# Nanobody substitutions against a STAS-domain protein

The target is a putative NTP-binding protein from Chromatiaceae that contains a STAS domain; the chain shown may be only one domain of it.

Target sequence: MTTDQPTPSADTLVYEGEMTIYSAAANFQRLKEVLDQRSPIHLDLSQVTEIDSAGLQLLLFAQSEADAHGLAFSIASVSETVDDMLNMLFLKRTFGVPTPAQPEAST

The site is mostly helical. Its greasy part comprises the target's L60, F61, M88, L89, F90 and L91, with I21 nearby. Around it are polar and charged residues: S53, Q57, Q63, S64, D67, R93 and T94.

The binder is a nanobody of 116 residues, numbered sequentially along the chain rather than by an antibody scheme.

Starting design: QVQLVESGGGLVQPGGRLRLSCAASGFTFPINFVQWYRQSPGTERELVAAINLRRGITDYGDSVKGRFTISRDNAKTTVYLEMNSLKPEDTATYYCSALNVAGRYWGRGTQVTVSS

Computed backbone of the complex, before any changes:
């Protein structure tokens, strides 16, 4: 019996343009639908041109809910605008976006 | 009611240490994220440290990296800022901020003064 193969877009949320207080309700509803399906959360933020604190709260909520339900969470890519905000708020490590750094000693 | 209460501020000499606490109470939803900010008179508020409470991931501003450590005690719902090798430029009011699914919350701040 073959396993279920989700479609490439079934678990992927692509946000474009604004992730702000003005789009918050719609952005949340799309996320809620994915969470209700108990699917992995994969975000593509490469087309996001503007983000404010409501957009950031959506991202934190998505990661928190994925963690609480044992679901995978990842951000596939980010726009420069999103990268700048995450860096300013010390959130790049939190979302798994690597920071530029010198190699650390390892064992 | 929801509260964030900072404590542990005070007067300390350069090179000294302090431990700040941010005690959270009355939250209906779990706190996801805590930040420490500081502000000196005439300046903008500066983010100095952050922690994701569930994952334990931390990050720091360049001005405090290697000297400050943020940590948590999930059983007590308290976040700490351990400040070592304090300098006069660390003098500021220190605020904790918490973020959960319901919003962002701020404490009232605690004063840290580093002076001879």
């Amino acid at each position: 019996m073959t396993t279920d193969q989700p479609t490439p877009s079934a678990d992927t949320l692509v946000y474009e343009g604004e992730m702000t207080i003005y789009s918050a309700a719609a952005n949340f509803q799309r996320l809620k639908e994915v969470l209700d399906q108990r699917s992995p959360i994969h975000l593509d933020l490469s087309q996001v041109t503007e983000i404010d604190s409501a957009g950031l709260q959506l991202l934190l909520f998505a990661q928190s809910e994925a963690d609480a339900h044992g679901l995978a969470f990842s951000i596939a890519s980010v726009s420069e605008t999103v990268d700048d905000m995450l860096n300013m708020l010390f959130l790049k490590r939190t979302f798994g976006v690597p920071t530029p750094a010198q190699p650390e000693a390892s064992t | 009611q929801v509260q964030l209460v900072e404590s542990g501020g005070g007067l300390v000499q350069p090179g000294g240490r302090l431990r700040l606490s941010c005690a959270a109470s009355g939250f209906t939803f779990p706190i996801n994220f805590v930040q420490w900010y500081r502000q000196s008179p005439g300046t903008e508020r500066e983010l100095v440290a952050a922690i994701n409470l569930r994952r334990g991931i931390t990050d720091y501003g360049d001005s405090v990296k290697g000297r400050f450590t943020i940590s948590r005690d999930n059983a007590k719902t308290t976040v700490y800022l351990e400040m070592n090798s304090l300098k006069p430029e660390d003098t500021a009011t220190y605020y904790c901020s918490a973020l959960n699914v319901a919003g962002r919350y701020w404490g009232r701040g605690t004063q840290v003064t580093v002076s001879s």

In the starting model, CDR1 placed F33 against the target's L60 and L91, while the Q35 side chain hydrogen-bonded to the backbone of the target's L89. CDR2 ran from the target's Q63 and D67 to R93 and T94. CDR3 set L99 and V101 against the target's L60 and F61, and framework L47 covered L89 and F90.

Structures and effects on binding were all computed from modelled interfaces, not measured in an experiment. Whether any of these designs really binds is unknown.

## N100->K

This substitution in CDR3 replaced a neutral side chain with a longer, positively charged one. When N100->K was applied, contact with the target was predicted to strengthen, and the mutant became the current lead. N100 had only grazed the target's Q57, whereas K100 made a hydrogen bond from its backbone to the target's S53. Since the new bond did not use the lysine side chain, the gain may reflect a shift of the loop more than the added charge.

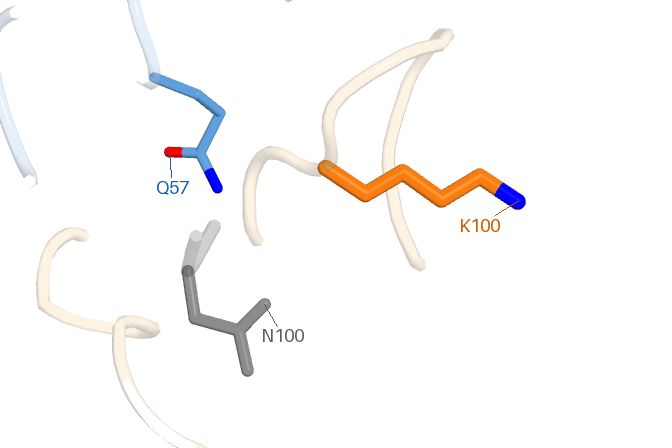
Close-up of N100->K, with the old side chain in gray, the new one in orange and the target's Q57 in blue. These views use one predicted model apiece and draw its polar contacts as dashes; the discussion ignores those that don't recur across predictions.

## N52->V and G103->D

One substitution was in CDR2 and the other in CDR3. Carrying both, the binder formed a predicted interaction with the target that matched that of the current lead, which was kept. N52 had hydrogen-bonded to the target's Q63 and rested against T94; V52 kept only the T94 contact, as valine's side chain cannot hydrogen-bond. G103 had made a backbone hydrogen bond to the target's S53, which D103 reduced to a light touch. The binder's R54 gained contact with the target's S64, which may have offset these losses.

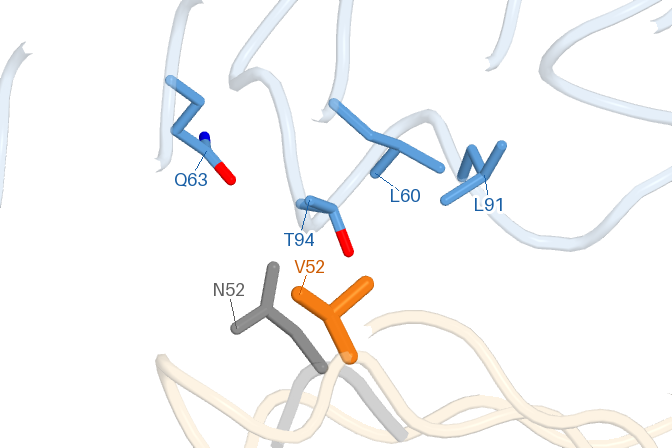
Close-up of N52->V, with the target's L60, Q63, L91 and T94.

## F33->W

F33 sat in CDR1 against the target's L60 and L91. The interface after F33->W was predicted to be much less stable, and the current lead stayed in place. The model gave no reliable placement for W33, so its contacts could not be read. Tryptophan is aromatic like phenylalanine but larger, so a lack of room beside the two leucines is a reasonable inference.

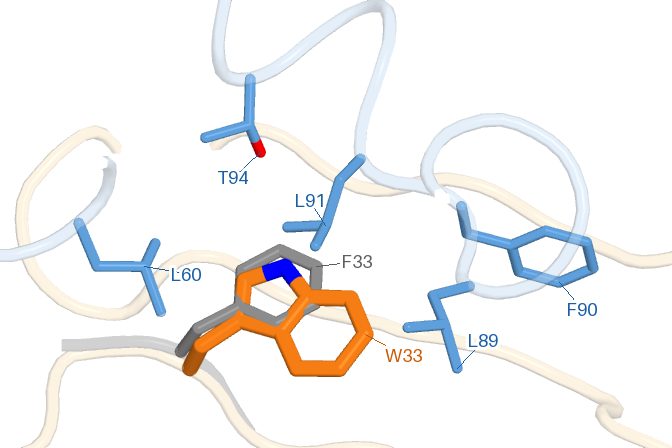
Close-up of F33->W, with the target's L60, L89, F90, L91 and T94.

## T58->V and D59->V

These neighbors lay in CDR2, beside the target's R93. T58->V with D59->V on the target: a large predicted impairment, so neither was carried forward. T58 had hydrogen-bonded to R93 through its backbone, and D59 had lain against F90 and R93. The mutant's pose was too uncertain to show what replaced those contacts. Losing a negative charge next to an arginine probably hurt, though the pair does not show which substitution mattered more.

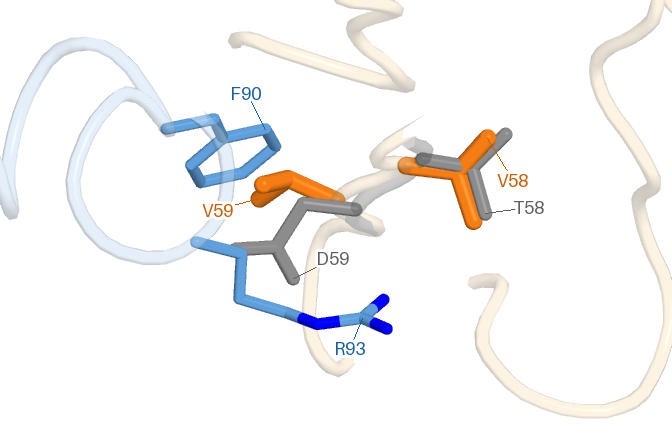
Close-up of T58->V and D59->V, with the target's F90 and R93.

## F29->S and I57->L

F29 was in CDR1 and I57 in CDR2. When both substitutions were applied, contact with the target was predicted to weaken greatly, and the current lead was unchanged. F29 had only brushed the target's F61, and S29 had no lasting contact. I57 had been firmly placed against the target's R93 and T94, which L57 met only lightly. A new hydrogen bond from N52 to T94 did not make up for this. Leucine is as greasy as isoleucine but shaped differently, so fit may have been the problem at 57; the share owed to F29->S is unknown.

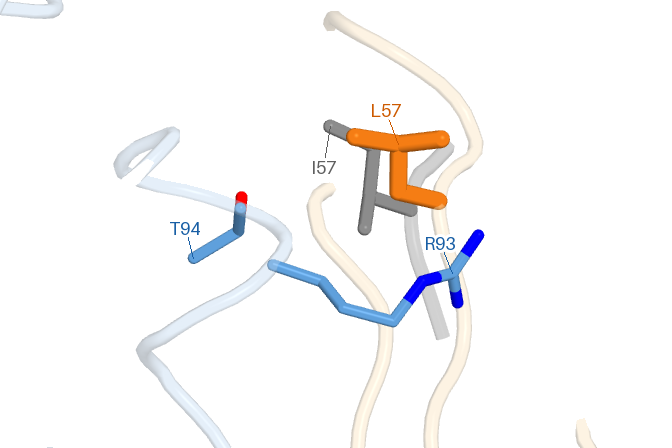
Close-up of I57->L, with the target's R93 and T94.

## T58->K and L99->Y

This mutant changed one residue in CDR2 and one in CDR3. Carrying both, the binder formed a predicted interaction with the target that was weaker than that of the current lead, which was retained. K58 kept the backbone hydrogen bond to the target's R93, and D59 even gained a salt bridge with that arginine. L99 had both packed on the target's Q57 and bonded to it through its backbone; Y99 lost the bond but reached L60. Putting a lysine near an arginine invites charge repulsion, a possible cost alongside the lost bond.

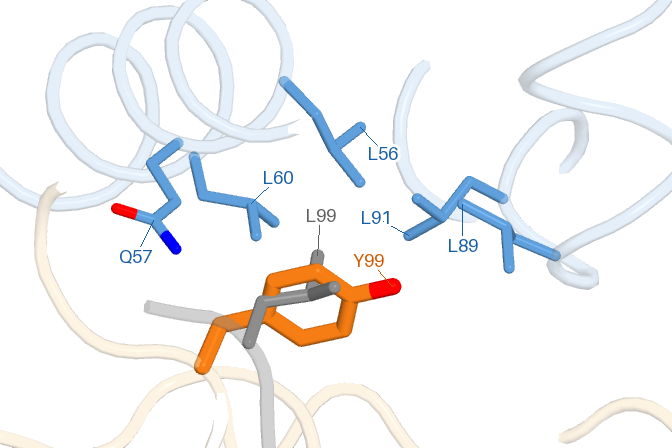
Close-up of L99->Y, with the target's L56, Q57, L60, L89 and L91.

## G103->M

G103 was a CDR3 glycine whose backbone hydrogen-bonded to the target's S53. The interface after G103->M was predicted to be far less stable, and the glycine was kept. No dependable pose emerged for M103, so the fate of that bond is unknown. Methionine adds a long, greasy side chain beside a polar serine, which may not have been accommodated.

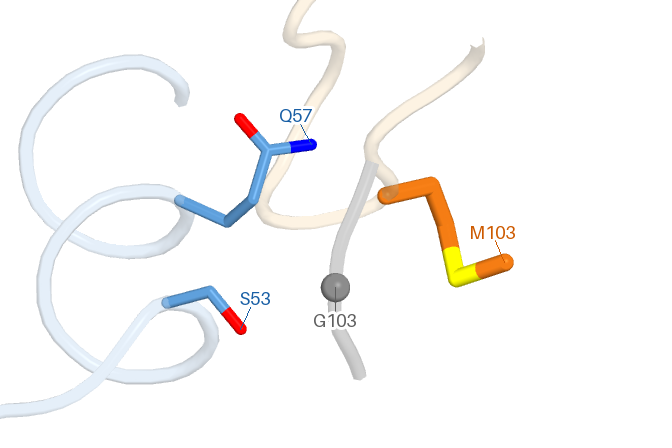
Close-up of G103->M, with the target's S53 and Q57.

## A102->I and R104->H

Both substitutions were near the end of CDR3. A102->I with R104->H on the target: a probable wash by prediction, and the current lead was left as it was. Residue 102 touched the target's S53 only lightly before and after, and residue 104 did the same with L89. Side chains with so little contact would be expected to matter little.

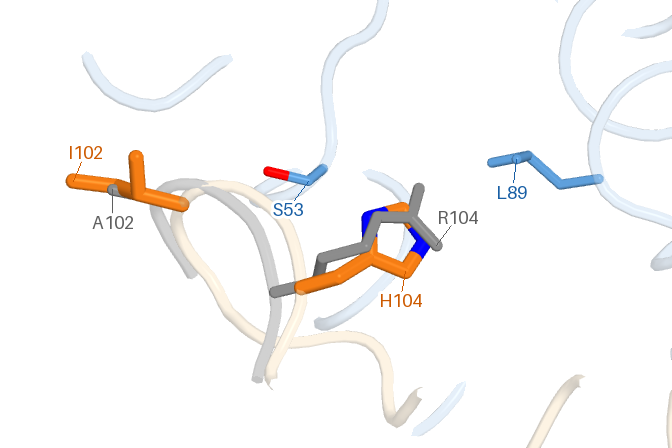
Close-up of A102->I and R104->H, with the target's S53 and L89.

## D59->N

This CDR2 substitution removed a negative charge while nearly preserving size. When it was applied, contact with the target was predicted to weaken greatly, so D59 stayed. D59 had lain against the target's F90 and R93, and N59 could not be placed with confidence. As the only change, it suggests that the acid itself mattered beside the positively charged R93.

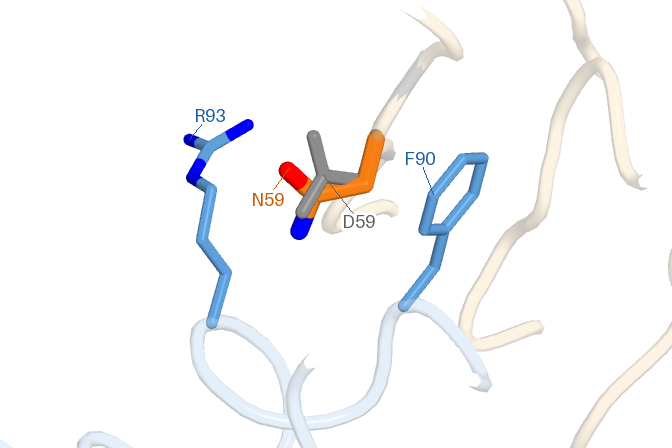
Close-up of D59->N, with the target's F90 and R93.

## F29->W and G103->A

These substitutions fell in CDR1 and CDR3. Carrying both, the binder formed a predicted interaction with the target that was far weaker than that of the current lead, which remained. W29 lost F29's slight touch on the target's F61. The backbone bond from residue 103 moved from the target's S53 to Q57, and A102 also bonded to Q57 through its backbone. The contacts do not account for so large a drop, nor do they separate the two changes.

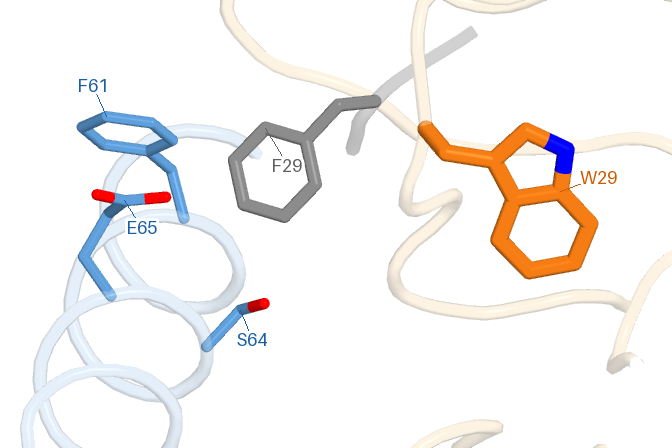
Close-up of F29->W, with the target's F61, S64 and E65.

## N32->I and R55->L

N32 was in CDR1 and R55 in CDR2; both gave way to greasy residues. The interface after the two substitutions was predicted to be more stable, and both were carried forward in a new current lead. N32 had only skimmed the target's L60 and S64, while I32 settled against L60. L55 gave up the salt bridge with the target's D67 but still lay against Q63 and D67. F33 and N52 both gained contacts with T94, although R54 lost its contact with D67. Greasy contact with L60 may have outweighed the lost charge pairing, but the two effects were not separated.

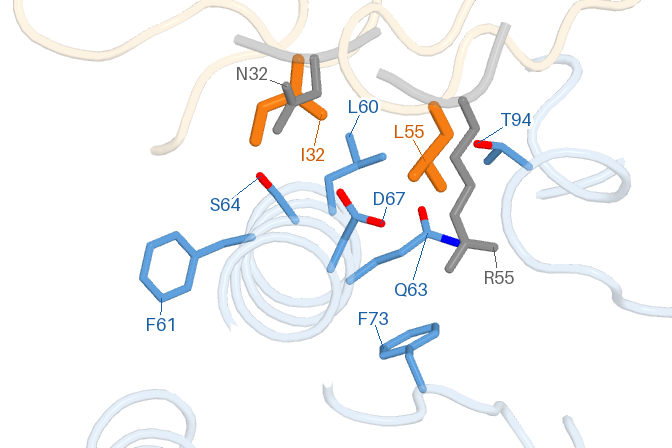
Close-up of N32->I and R55->L, with the target's L60, F61, Q63, S64, D67, F73 and T94.

## R54->H and R104->Q

One substitution was in CDR2, the other in CDR3. R54->H with R104->Q on the target: a probable improvement by prediction, and the mutant became the current lead. R54 had leaned on the target's S64; H54 did so too and added a hydrogen bond. Q104 touched L89 as lightly as R104 had, and V101 gained contact with Q57. The new polar bond at S64 is a plausible source of the gain, though R104->Q cannot be ruled out.

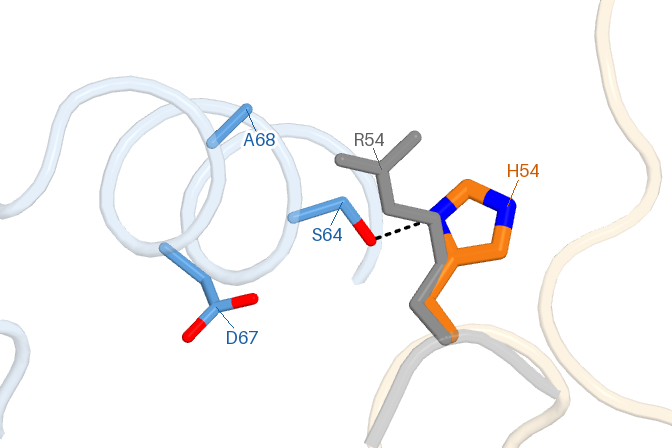
Close-up of R54->H, with the target's S64, D67 and A68.

## H54->Q and G103->N

This mutant altered CDR2 and CDR3 together. With both in place, contact with the target was predicted to weaken greatly, and H54 and G103 were kept. Q54 lost the hydrogen bond to the target's S64 and merely grazed it. N103 touched S53 as faintly as G103 now did, but V101 lost its backbone-to-backbone bond with A54. N52 gained a bond to Q63. The lost bonds at S64 and A54 fit the decline, without dividing it between the substitutions.

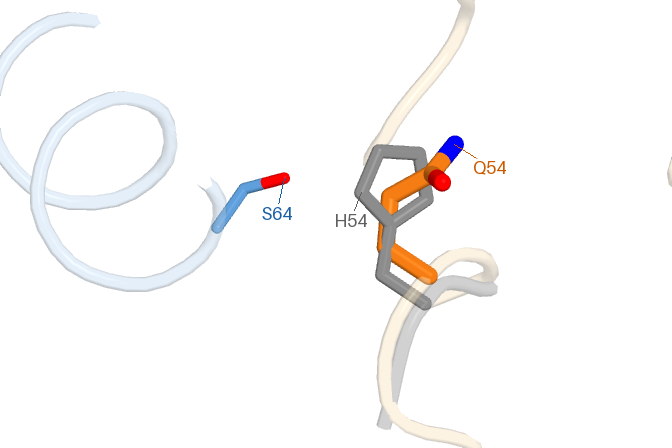
Close-up of H54->Q, with the target's S64.

## L99->Y and G103->K

Both substitutions were in CDR3. Carrying them, the binder formed a predicted interaction with the target that was far weaker than that of the current lead, which stood. L99 had nestled against the target's L91, and G103 had lightly touched S53. Neither new side chain could be located reliably. Two larger, more polar side chains may have been hard to fit here, but their effects cannot be told apart.

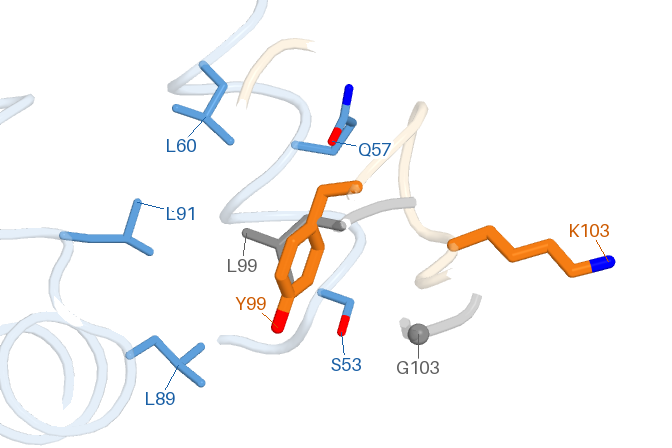
Close-up of L99->Y and G103->K, with the target's S53, Q57, L60, L89 and L91.

## I57->E

This CDR2 substitution exchanged a greasy side chain for an acidic one. The interface after I57->E was predicted to be much less stable, and I57 was retained. I57 had lain against the target's R93 and T94; E57 kept only T94. V101 also lost its contact with Q57, while N52 gained a hydrogen bond to Q63. Despite the nearby arginine, no salt bridge appeared, so the charge probably did not repay the lost greasy contact.

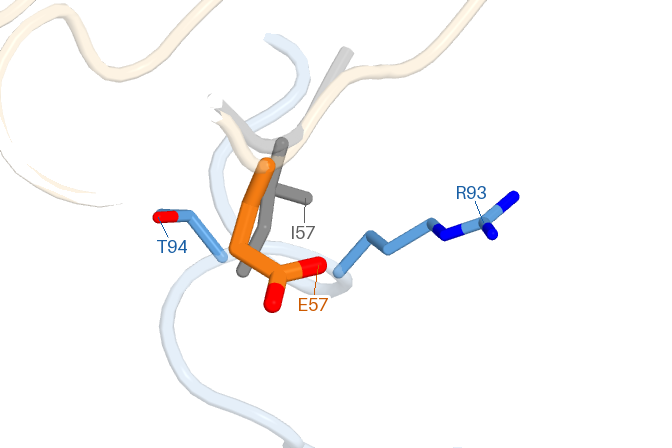
Close-up of I57->E, with the target's R93 and T94.

## H54->N and T58->S

Both substitutions were in CDR2. H54->N with T58->S on the target: a probable wash by prediction, so the current lead did not change. N54 kept the hydrogen bond to the target's S64 but not the broader packing. S58 kept the backbone bond to R93. D59 lost contact with F90, while N52 gained a bond to Q63. Keeping both polar links may explain why little changed.

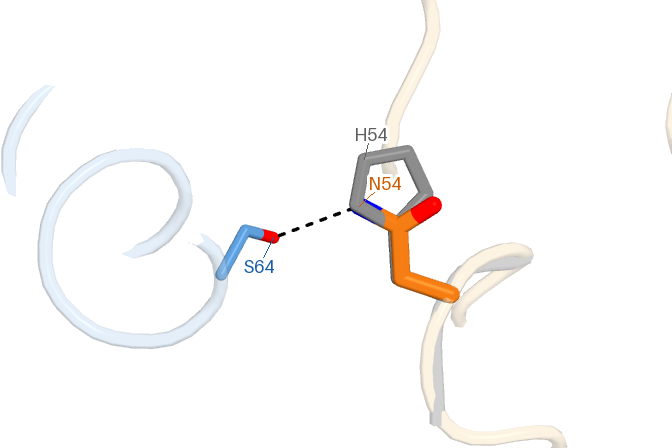
Close-up of H54->N, with the target's S64.

## N52->T and G103->F

These substitutions paired CDR2 with CDR3. When they were applied, contact with the target was predicted to weaken greatly, and neither was adopted. T52 kept the hydrogen bond to the target's T94 and added packing there, while F103 still only touched S53. Losses came elsewhere: F33 left T94, V101 left A54, and H54 swapped its bond to S64 for one to Q63. A bulky aromatic at 103 may have disturbed the loop, but this pair does not prove it.

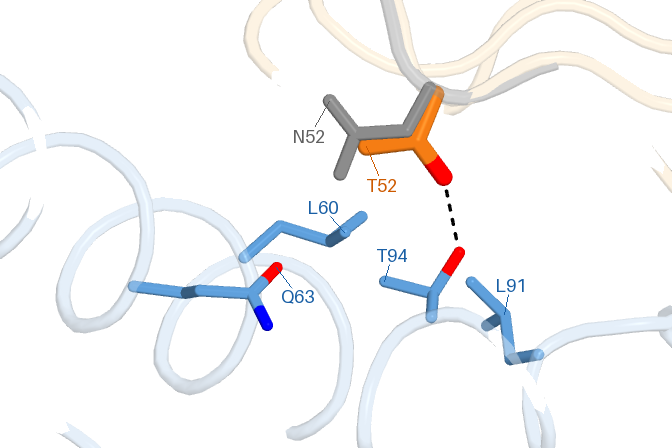
Close-up of N52->T, with the target's L60, Q63, L91 and T94.

## I32->Y and F33->M

These neighbors were both in CDR1. Carrying both, the binder formed a predicted interaction with the target that was weaker than that of the current lead, which was kept. Y32 spread over the target's L60, F61 and S64, more than I32 had touched. M33, however, held only L60 and L91, losing F90 and T94, and H54 lost its bond to S64. Losing the aromatic ring at 33 may have cost more than Y32 gained, though the two were not tested apart.

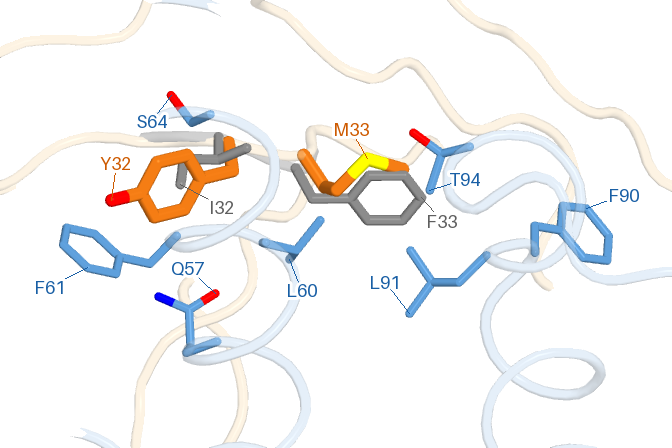
Close-up of I32->Y and F33->M, with the target's L60, F61, Q57, S64, F90, L91 and T94.

## The overall best

The best design was the mutant with R54->H and R104->Q, built on N100->K, N32->I and R55->L. Its predicted binding was far better than that of the starting design, and its modelled interface was confident.

Final design: QVQLVESGGGLVQPGGRLRLSCAASGFTFPIIFVQWYRQSPGTERELVAAINLHLGITDYGDSVKGRFTISRDNAKTTVYLEMNSLKPEDTATYYCSALKVAGQYWGRGTQVTVSS

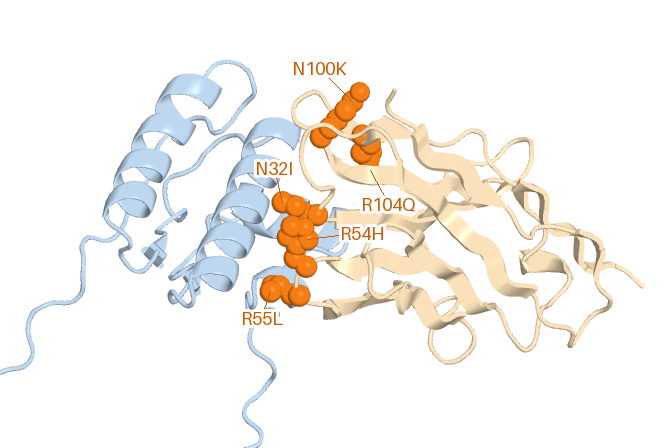
The whole final complex, with the target in pale blue, the binder in pale orange and the side chains that differ from the start as orange spheres.

## What this target wants from a binder

The predictions favored a greasy center with polar and charged contacts around it. At 33, phenylalanine served best against the target's L60, F90, L91 and T94: tryptophan alone failed badly, and methionine did worse in a pair. At 32, isoleucine against L60 came with a gain. Leucine at 99 also looked worth keeping, since both pairs containing tyrosine there fell behind.

Near the target's R93, the predictions favored an acid at 59, as even asparagine was much worse. They also favored isoleucine at 57, where glutamate clearly failed and leucine fell short in a pair. At 58 the backbone made the bond, so serine was tolerated alongside H54->N.

At 54, a side chain that hydrogen-bonds to the target's S64 was favored: histidine and asparagine kept that bond, while glutamine lost it in a much weaker pair. Leucine at 55 was acceptable despite the lost salt bridge with D67, at least together with I32.

Position 103 was best left as glycine. Methionine alone was strongly disfavored, and alanine, asparagine, lysine and phenylalanine all appeared in poor pairs; only aspartate, paired with N52->V, broke even. Lysine at 100 helped on its own, although its bond to S53 was not among the main contacts of the final model.

The main things to avoid were oversized side chains at 33, loss of the acid at 59, and a charge in place of the greasy residue at 57.